Mutants of a minibinder against Cas2

The target was the CRISPR-associated endoribonuclease Cas2 from Bacteroidota.

Target sequence: MWVLVFFDLPTETKKDKKHYATFRKKIMSDGFAMFQFSMYIRHCNSKENADVHVKRVKSILPPDGNVGIMCITDKQFGMMEIFKGQDLVDPPDTPQQLELF

Starting binder sequence: SRREAKRRFYKRAISALKDHLAGMRGAGPDPKVDAIMRILLKDILSEIISEERLREAAAQLENMNYAQLYATGEKLLAYAQRKLAALN

Modelled complex:
């Protein structure tokens, strides 16, 4: 199961920029990785584990801006398509050997 | 304390590594999963090694395939487990 955290936070003032940096640092320290700009993702081995990490993110929300939190299954994540411009990003070099076995 | 901060760091790194390694096993080679693993490894290493060594490690990570990333993740997990045990 994957936990997705995506956000639109103010960055106009020094205070805003500090809140932005603090939030990013805290979720990264909890094992989230930046998947896209302002979109962070963490793999969790169970629904219970995912709920723990969702609760942690809720406990560190910045005072202003919008934060979305969503859980998706490994199947839903595998169905996700990523494009660089109009081109679909291809799988890594060795998937054919794994597919044969 | 500094010791407790290190213990918390290694506990969280171990948890994240175990979960992301499980994600890699479930998916097999996958550019989305591999990219996330490279980012996680860099983030953990940034707390352990110097910025100069991190730049070198980051360059190596970008060139790793699935099997090399998985093996690197397992090595870092074992390292973190040893460091946590030494702090107890």

All structures, and all verdicts on whether a mutation strengthened, weakened or preserved binding, were computed rather than measured.

The first mutant changed binder Asp43 to Asn, and predicted binding improved greatly over the starting design. Both side chains, on helix 2, only grazed target Met28 and Phe32, so no new contact explained the gain. Asn is about the size of Asp but uncharged, which may have suited these nonpolar neighbors better. This mutant became the best design so far.

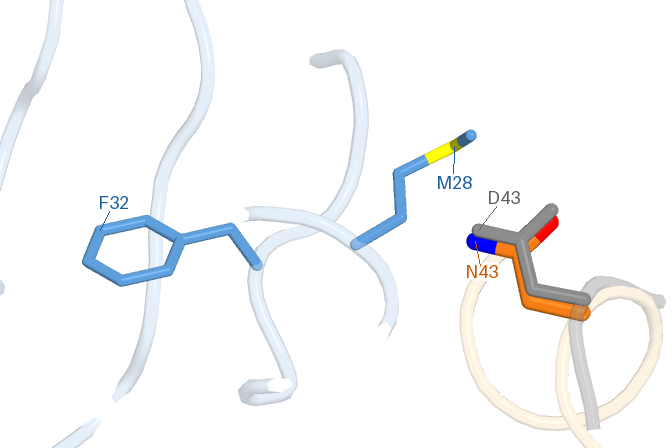
Binder Asp43 to Asn, with the old side chain in gray, the new one in orange, and target Met28 and Phe32 in blue. These views use one predicted model apiece and draw its polar contacts as dashes; only those that persist from model to model count as bonds in the text.

The Lys32 to Gln mutant, modelled with the target, appeared to be a far weaker binder and was dropped. From helix 2, Lys32 had lain against target Phe35, Phe77 and Ile82 and hydrogen bonded to the backbone of Phe77, Gly78 and Met80. The mutant could not be placed reliably, but the shorter, neutral Gln probably could not match the way lysine reaches past nonpolar groups to backbone oxygens.

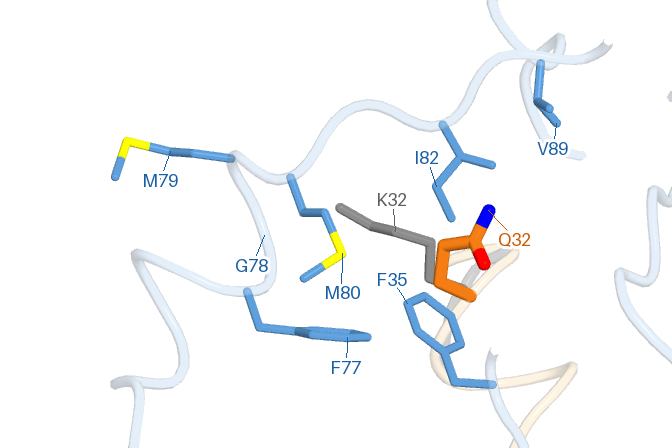
Lys32 to Gln, overlaid on the earlier pose, with target Phe35, Phe77, Gly78, Met80 and Ile82.

The predicted affinity of a mutant combining Arg12 to Asn, Glu62 to Lys and Asn63 to Lys came out about even with the best design so far. On helix 1, Asn12 hydrogen bonded to the backbone of target Ser29, the residue Arg12 had also bonded to. On helix 3, position 62 went from brushing target Gln97 to resting against Asp93, while position 63 still had no lasting contact. A few contacts gained elsewhere brought no net benefit, and the mutations were not kept.

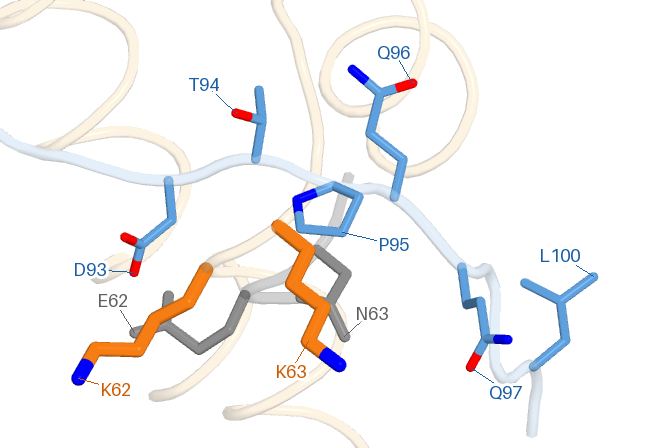
Glu62 to Lys and Asn63 to Lys, with target Asp93 through Gln97 and Leu100.

When Arg12 to Met, Ala16 to Glu and Leu40 to Val were modelled together, the complex was strongly destabilized, and the set was discarded. Binder Arg12 had hydrogen bonded to target Ser29, Ala16 had sat lightly by target Gly31 and Arg42, and Leu40 had leaned on that same glycine. Crowding at position 16 was one possibility, but with three mutations and no trustworthy structure the cause stayed open.

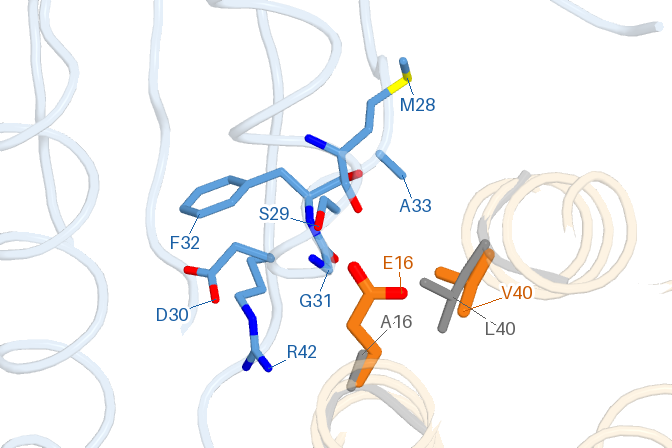
Ala16 to Glu and Leu40 to Val, overlaid on the earlier pose, with target Met28 through Ala33 and Arg42.

Applied to the best design so far, Ala58 to Gln was predicted to be neutral for binding. Neither residue at this helix 3 position made lasting contact with the target, so the added amide apparently had nothing to act on. Ala58 stayed.

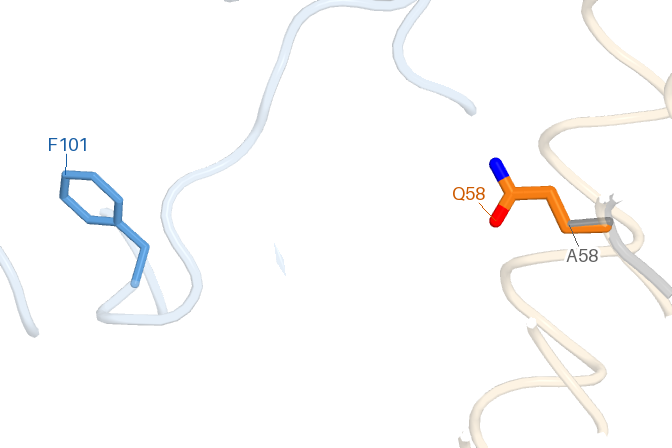
Ala58 to Gln, with target Phe101.

With Gly26 to Lys, Ala27 to His and Tyr66 to His, the binder was predicted to rank above the best design so far. None of the original residues had steadily engaged the target. On helix 1, His27 now hydrogen bonded to target Trp2 and nestled against Trp2, Asp74 and Phe77, while Lys26 just reached target Asp74. His66, on helix 4, remained out of contact. A ring that can both pack and hydrogen bond made His27 the likeliest contributor, though it was not tested alone. All three mutations were carried forward.

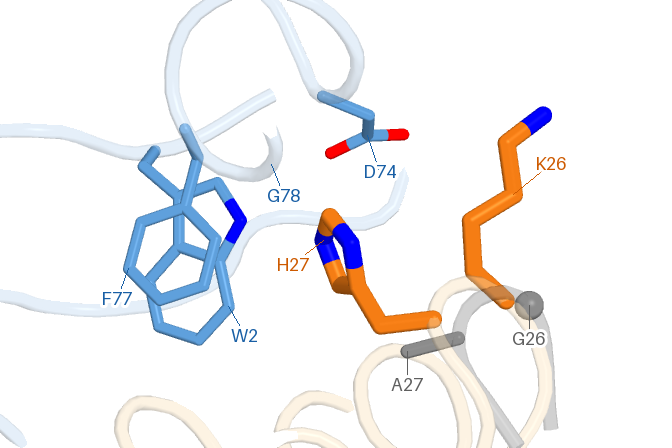
Ala27 to His and Gly26 to Lys, with target Trp2, Asp74, Phe77 and Gly78.

Changing Asp19 to His made computed binding deteriorate sharply. On helix 1, Asp19 had formed a salt bridge with target Arg42, a backbone hydrogen bond to His43 and a hydrogen bond to Asn49. The mutant gave no dependable pose and was set aside. A largely neutral ring presumably could not replace a small carboxylate paired with arginine.

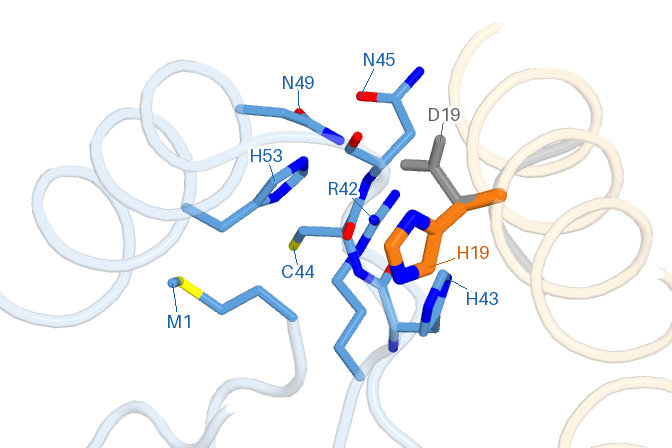
Asp19 to His, overlaid on the earlier pose, with target Arg42, His43 and Asn49.

The mutant carrying His20 to Glu, Lys32 to Ile and Leu61 to Val looked a much weaker binder in the model and was not kept. Binder His20 had hydrogen bonded to the backbone of target Gly31 and pressed against Arg42 and His43, whereas Leu61 had had no steady partner. Ile at position 32 lacked the amine for bonding to the target backbone at Phe77 and Met80. That fitted the earlier loss with Gln32, but the pose was uncertain and Glu20 could also have contributed.

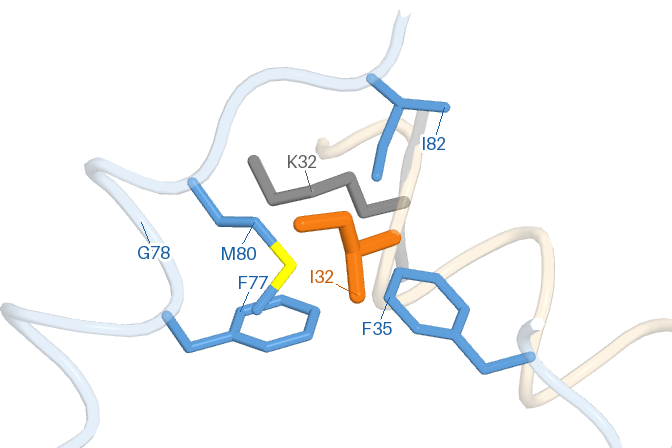
Lys32 to Ile, overlaid on the earlier pose, with target Phe35, Phe77, Met80 and Ile82.

The computed affinity of the Ile39 to Glu mutant came out far ahead of the best design so far. On helix 2, Ile39 had rested on target Ala33, while Glu39 only skimmed Ala33 and Met34. Nearby, binder Asn43 settled against target Met28. A polar residue may have suited this spot or let the helix seat differently, but the contacts did not account for so large a gain. Glu39 was carried forward.

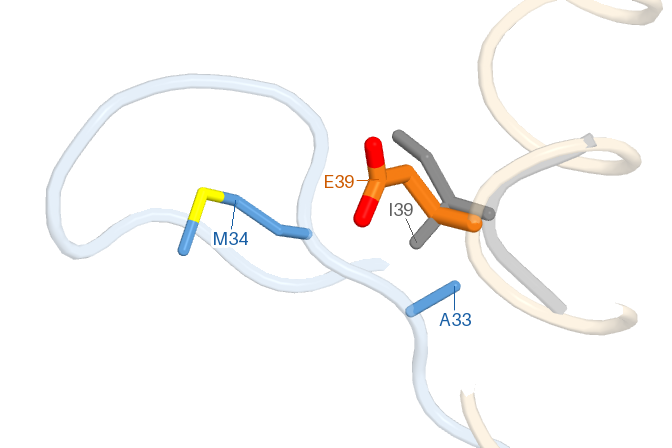
Ile39 to Glu, with target Ala33 and Met34.

When Ala16 to His was modelled, the complex was greatly destabilized. Where alanine had made only slight contact, His16 hydrogen bonded to target Arg42 and the backbone of Ser29 and Gly31, and lay against Asp30 and Gly31. Binder Gly23 also gained a backbone hydrogen bond to target His43, but binder Ser15 lost its bond to Arg42. Despite adding contacts, the bulky ring may have disturbed the arrangement around that arginine. Ala16 was retained.

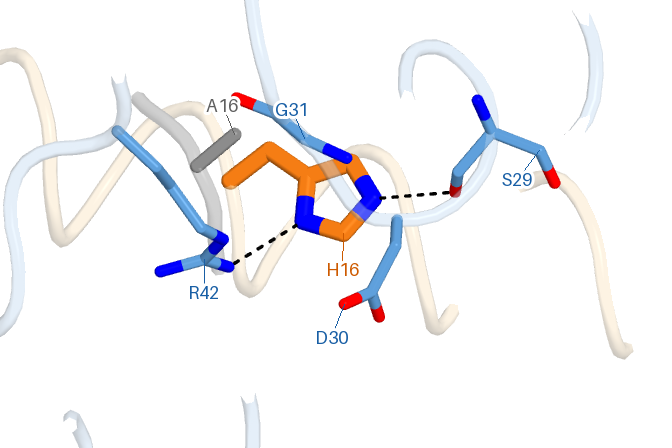
Ala16 to His, with target Ser29, Asp30, Gly31 and Arg42.

Introduced into the best design so far, Asp19 to Tyr was predicted to disfavor binding heavily and was rejected. No reliable complex emerged. Tyrosine can hydrogen bond, but it cannot form the salt bridge to target Arg42, and its ring may have been too large beside target His43 and Asn49.

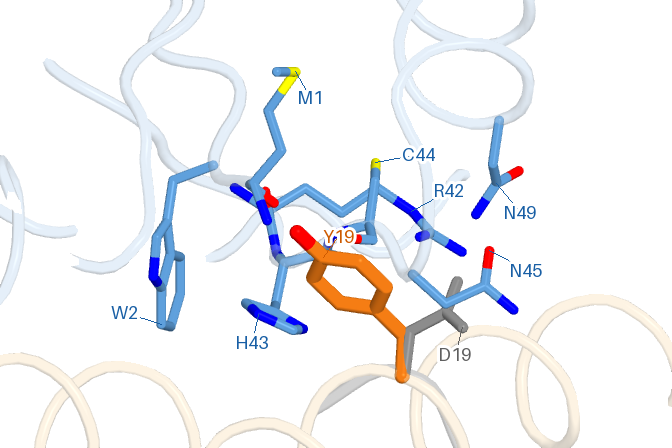
Asp19 to Tyr, overlaid on the earlier pose, with target Arg42, His43 and Asn49.

With Asp19 to Gln, Ile36 to Leu and Asn63 to Ser, the binder ranked far below the best design so far in predicted binding. Gln19 kept the backbone hydrogen bond to target His43 and gained one to the backbone of Asn45, but lost the links to Arg42 and Asn49. On helix 2, Leu36 preserved the packing against target Trp2, Phe35, Ile41 and Phe77 and added Ala33. Position 63 merely shifted a faint contact from target Gln96 to Thr94 and Pro95. The missing carboxylate was the most plausible cause, though not an isolated one, and all three mutations were dropped.

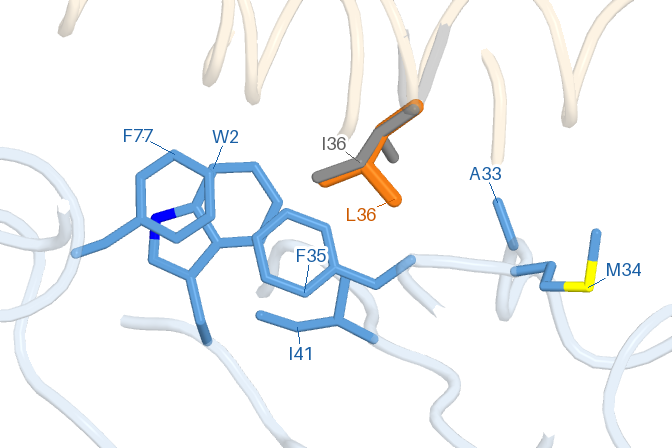
Ile36 to Leu, with target Trp2, Ala33, Phe35, Ile41 and Phe77.

After Asn63 to Lys alone, predicted binding held steady. Asn63 had only brushed target Gln96, and Lys63 found no regular partner, suggesting that the contact mattered little. The mutation was not adopted.

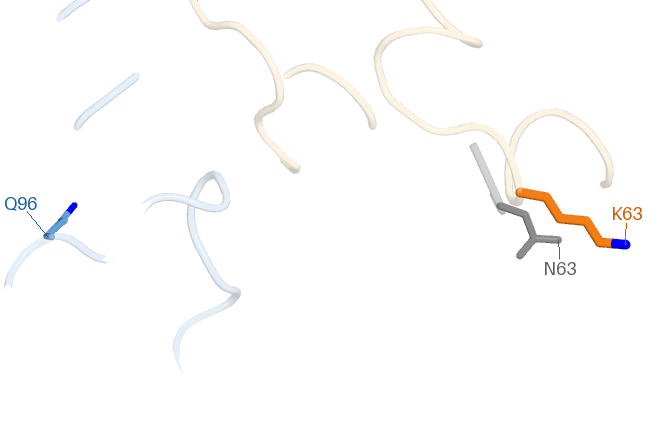
Asn63 to Lys, with target Gln96.

The modelled Asp34 to Phe mutant seemed about as strong a binder as the best design so far, which stayed unchanged. On helix 2, Asp34 had grazed target Pro92, and Phe34 made no lasting contact. The large nonpolar ring apparently found no target surface to cover.

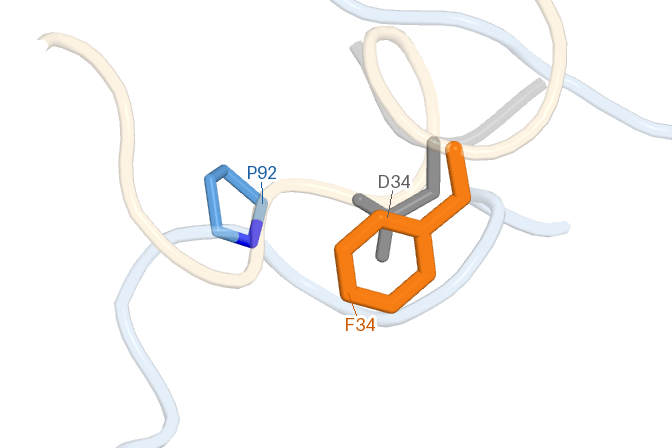
Asp34 to Phe, with target Pro92.

The expected affinity of the Lys75 to Ile mutant came out level with the best design so far. Lys75, on helix 4, had lain against target Phe101, and Ile75 gave that contact up, so it probably contributed little. Lys75 remained.

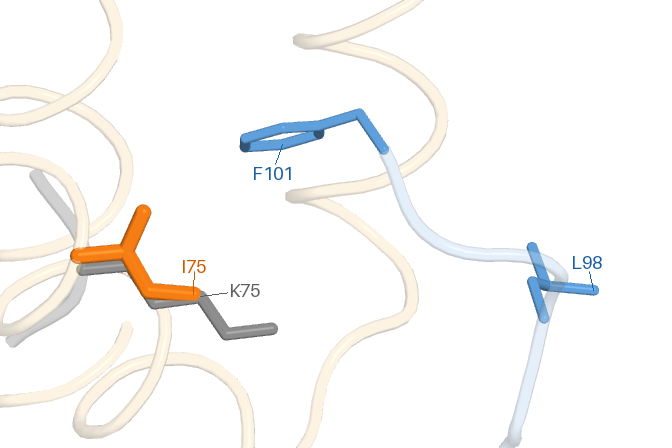
Lys75 to Ile, with target Leu98 and Phe101.

When Ser15 to Tyr was modelled, the complex was destabilized, and the mutation was left out. On helix 1, Ser15 had hydrogen bonded to target Arg42, which Tyr15 hardly contacted. Both carry a hydroxyl, but tyrosine probably held it too far from the helix to make the same bond.

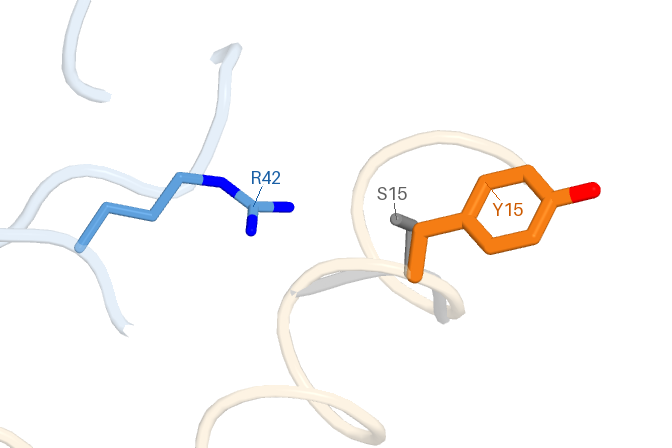
Ser15 to Tyr, with target Arg42.

Applied together, His20 to Lys, His27 to Tyr and Asn43 to Val strongly disfavored computed binding and were discarded. Each replaced an interface residue: His20 had engaged target Gly31 and Arg42, His27 target Trp2, Asp74 and Phe77, and Asn43 target Met28. Lys20 might have been repelled by target Arg42, but no credible pose was obtained and no single mutation could be blamed.

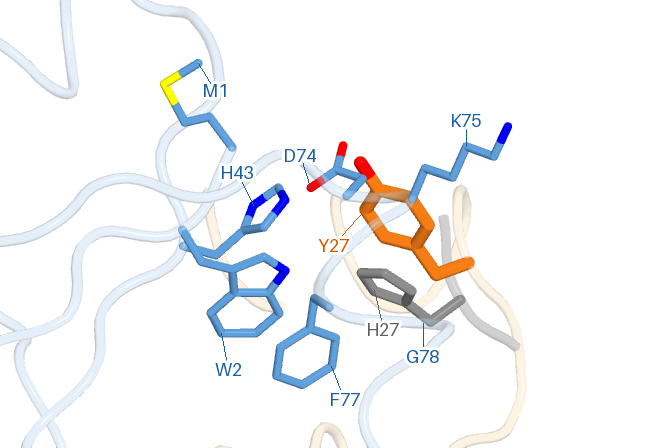
His27 to Tyr, overlaid on the earlier pose, with target Trp2, Asp74 and Phe77.

On changing Asp19 to Lys, predicted binding fell far below that of the best design so far, and Asp19 was kept. The binder's placement was unresolved, but reversing the charge likely turned attraction to target Arg42 into repulsion. Like His, Tyr and Gln here, Lys lacked the carboxylate for the salt bridge.

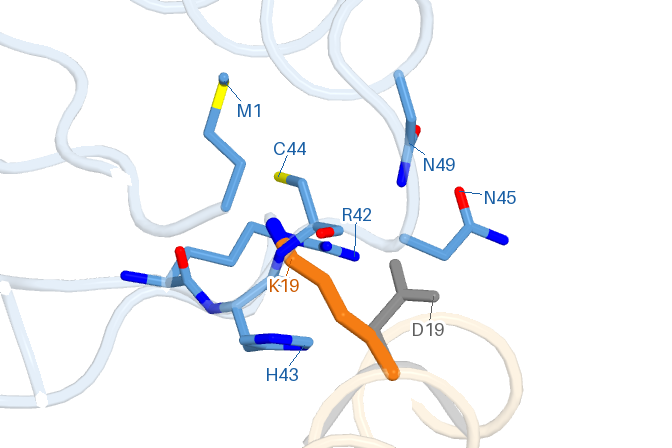
Asp19 to Lys, overlaid on the earlier pose, with target Arg42, His43 and Asn49.

The best design overall carried Gly26 to Lys, Ala27 to His, Ile39 to Glu, Asp43 to Asn and Tyr66 to His. It was predicted to bind far better than the start, with a confidently modelled interface.

Final binder sequence: SRREAKRRFYKRAISALKDHLAGMRKHGPDPKVDAIMRELLKNILSEIISEERLREAAAQLENMNHAQLYATGEKLLAYAQRKLAALN

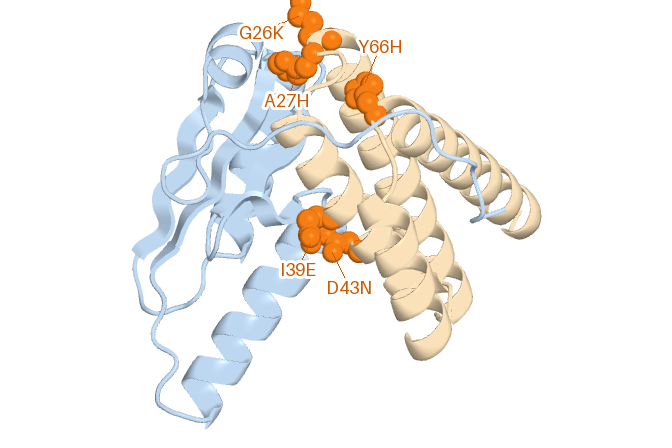
The final complex, with the target in pale blue, the binder in pale orange and side chains that differ from the start as orange spheres.

On binder helix 1, the predictions favored a close polar fit around target Arg42: Asp19 for the salt bridge, a short hydroxyl at Ser15 and a small side chain at Ala16. His20 bonded to the target backbone alongside, and His27 met target Trp2 and Phe77, although both histidines were varied only in combination with other residues.

On helix 2, they favored a long, positively charged Lys32 reaching the target backbone at Phe77 and Met80, together with Glu over Ile at position 39 and neutral Asn over Asp at position 43. Nonpolar Val33 and Ile36 covered the target's aromatic patch around Trp2 and Phe77, though their contributions were not tested separately.

The changes to avoid, by these predictions, were removing the charge at binder position 19 or 32, adding bulk at 15 or 16, and returning to Asp at 43. Helices 3 and 4 touched the target's tail around Gln96, Leu100 and Phe101, but single mutations at binder positions 58, 63 and 75, like the one at 34, left predicted binding about the same.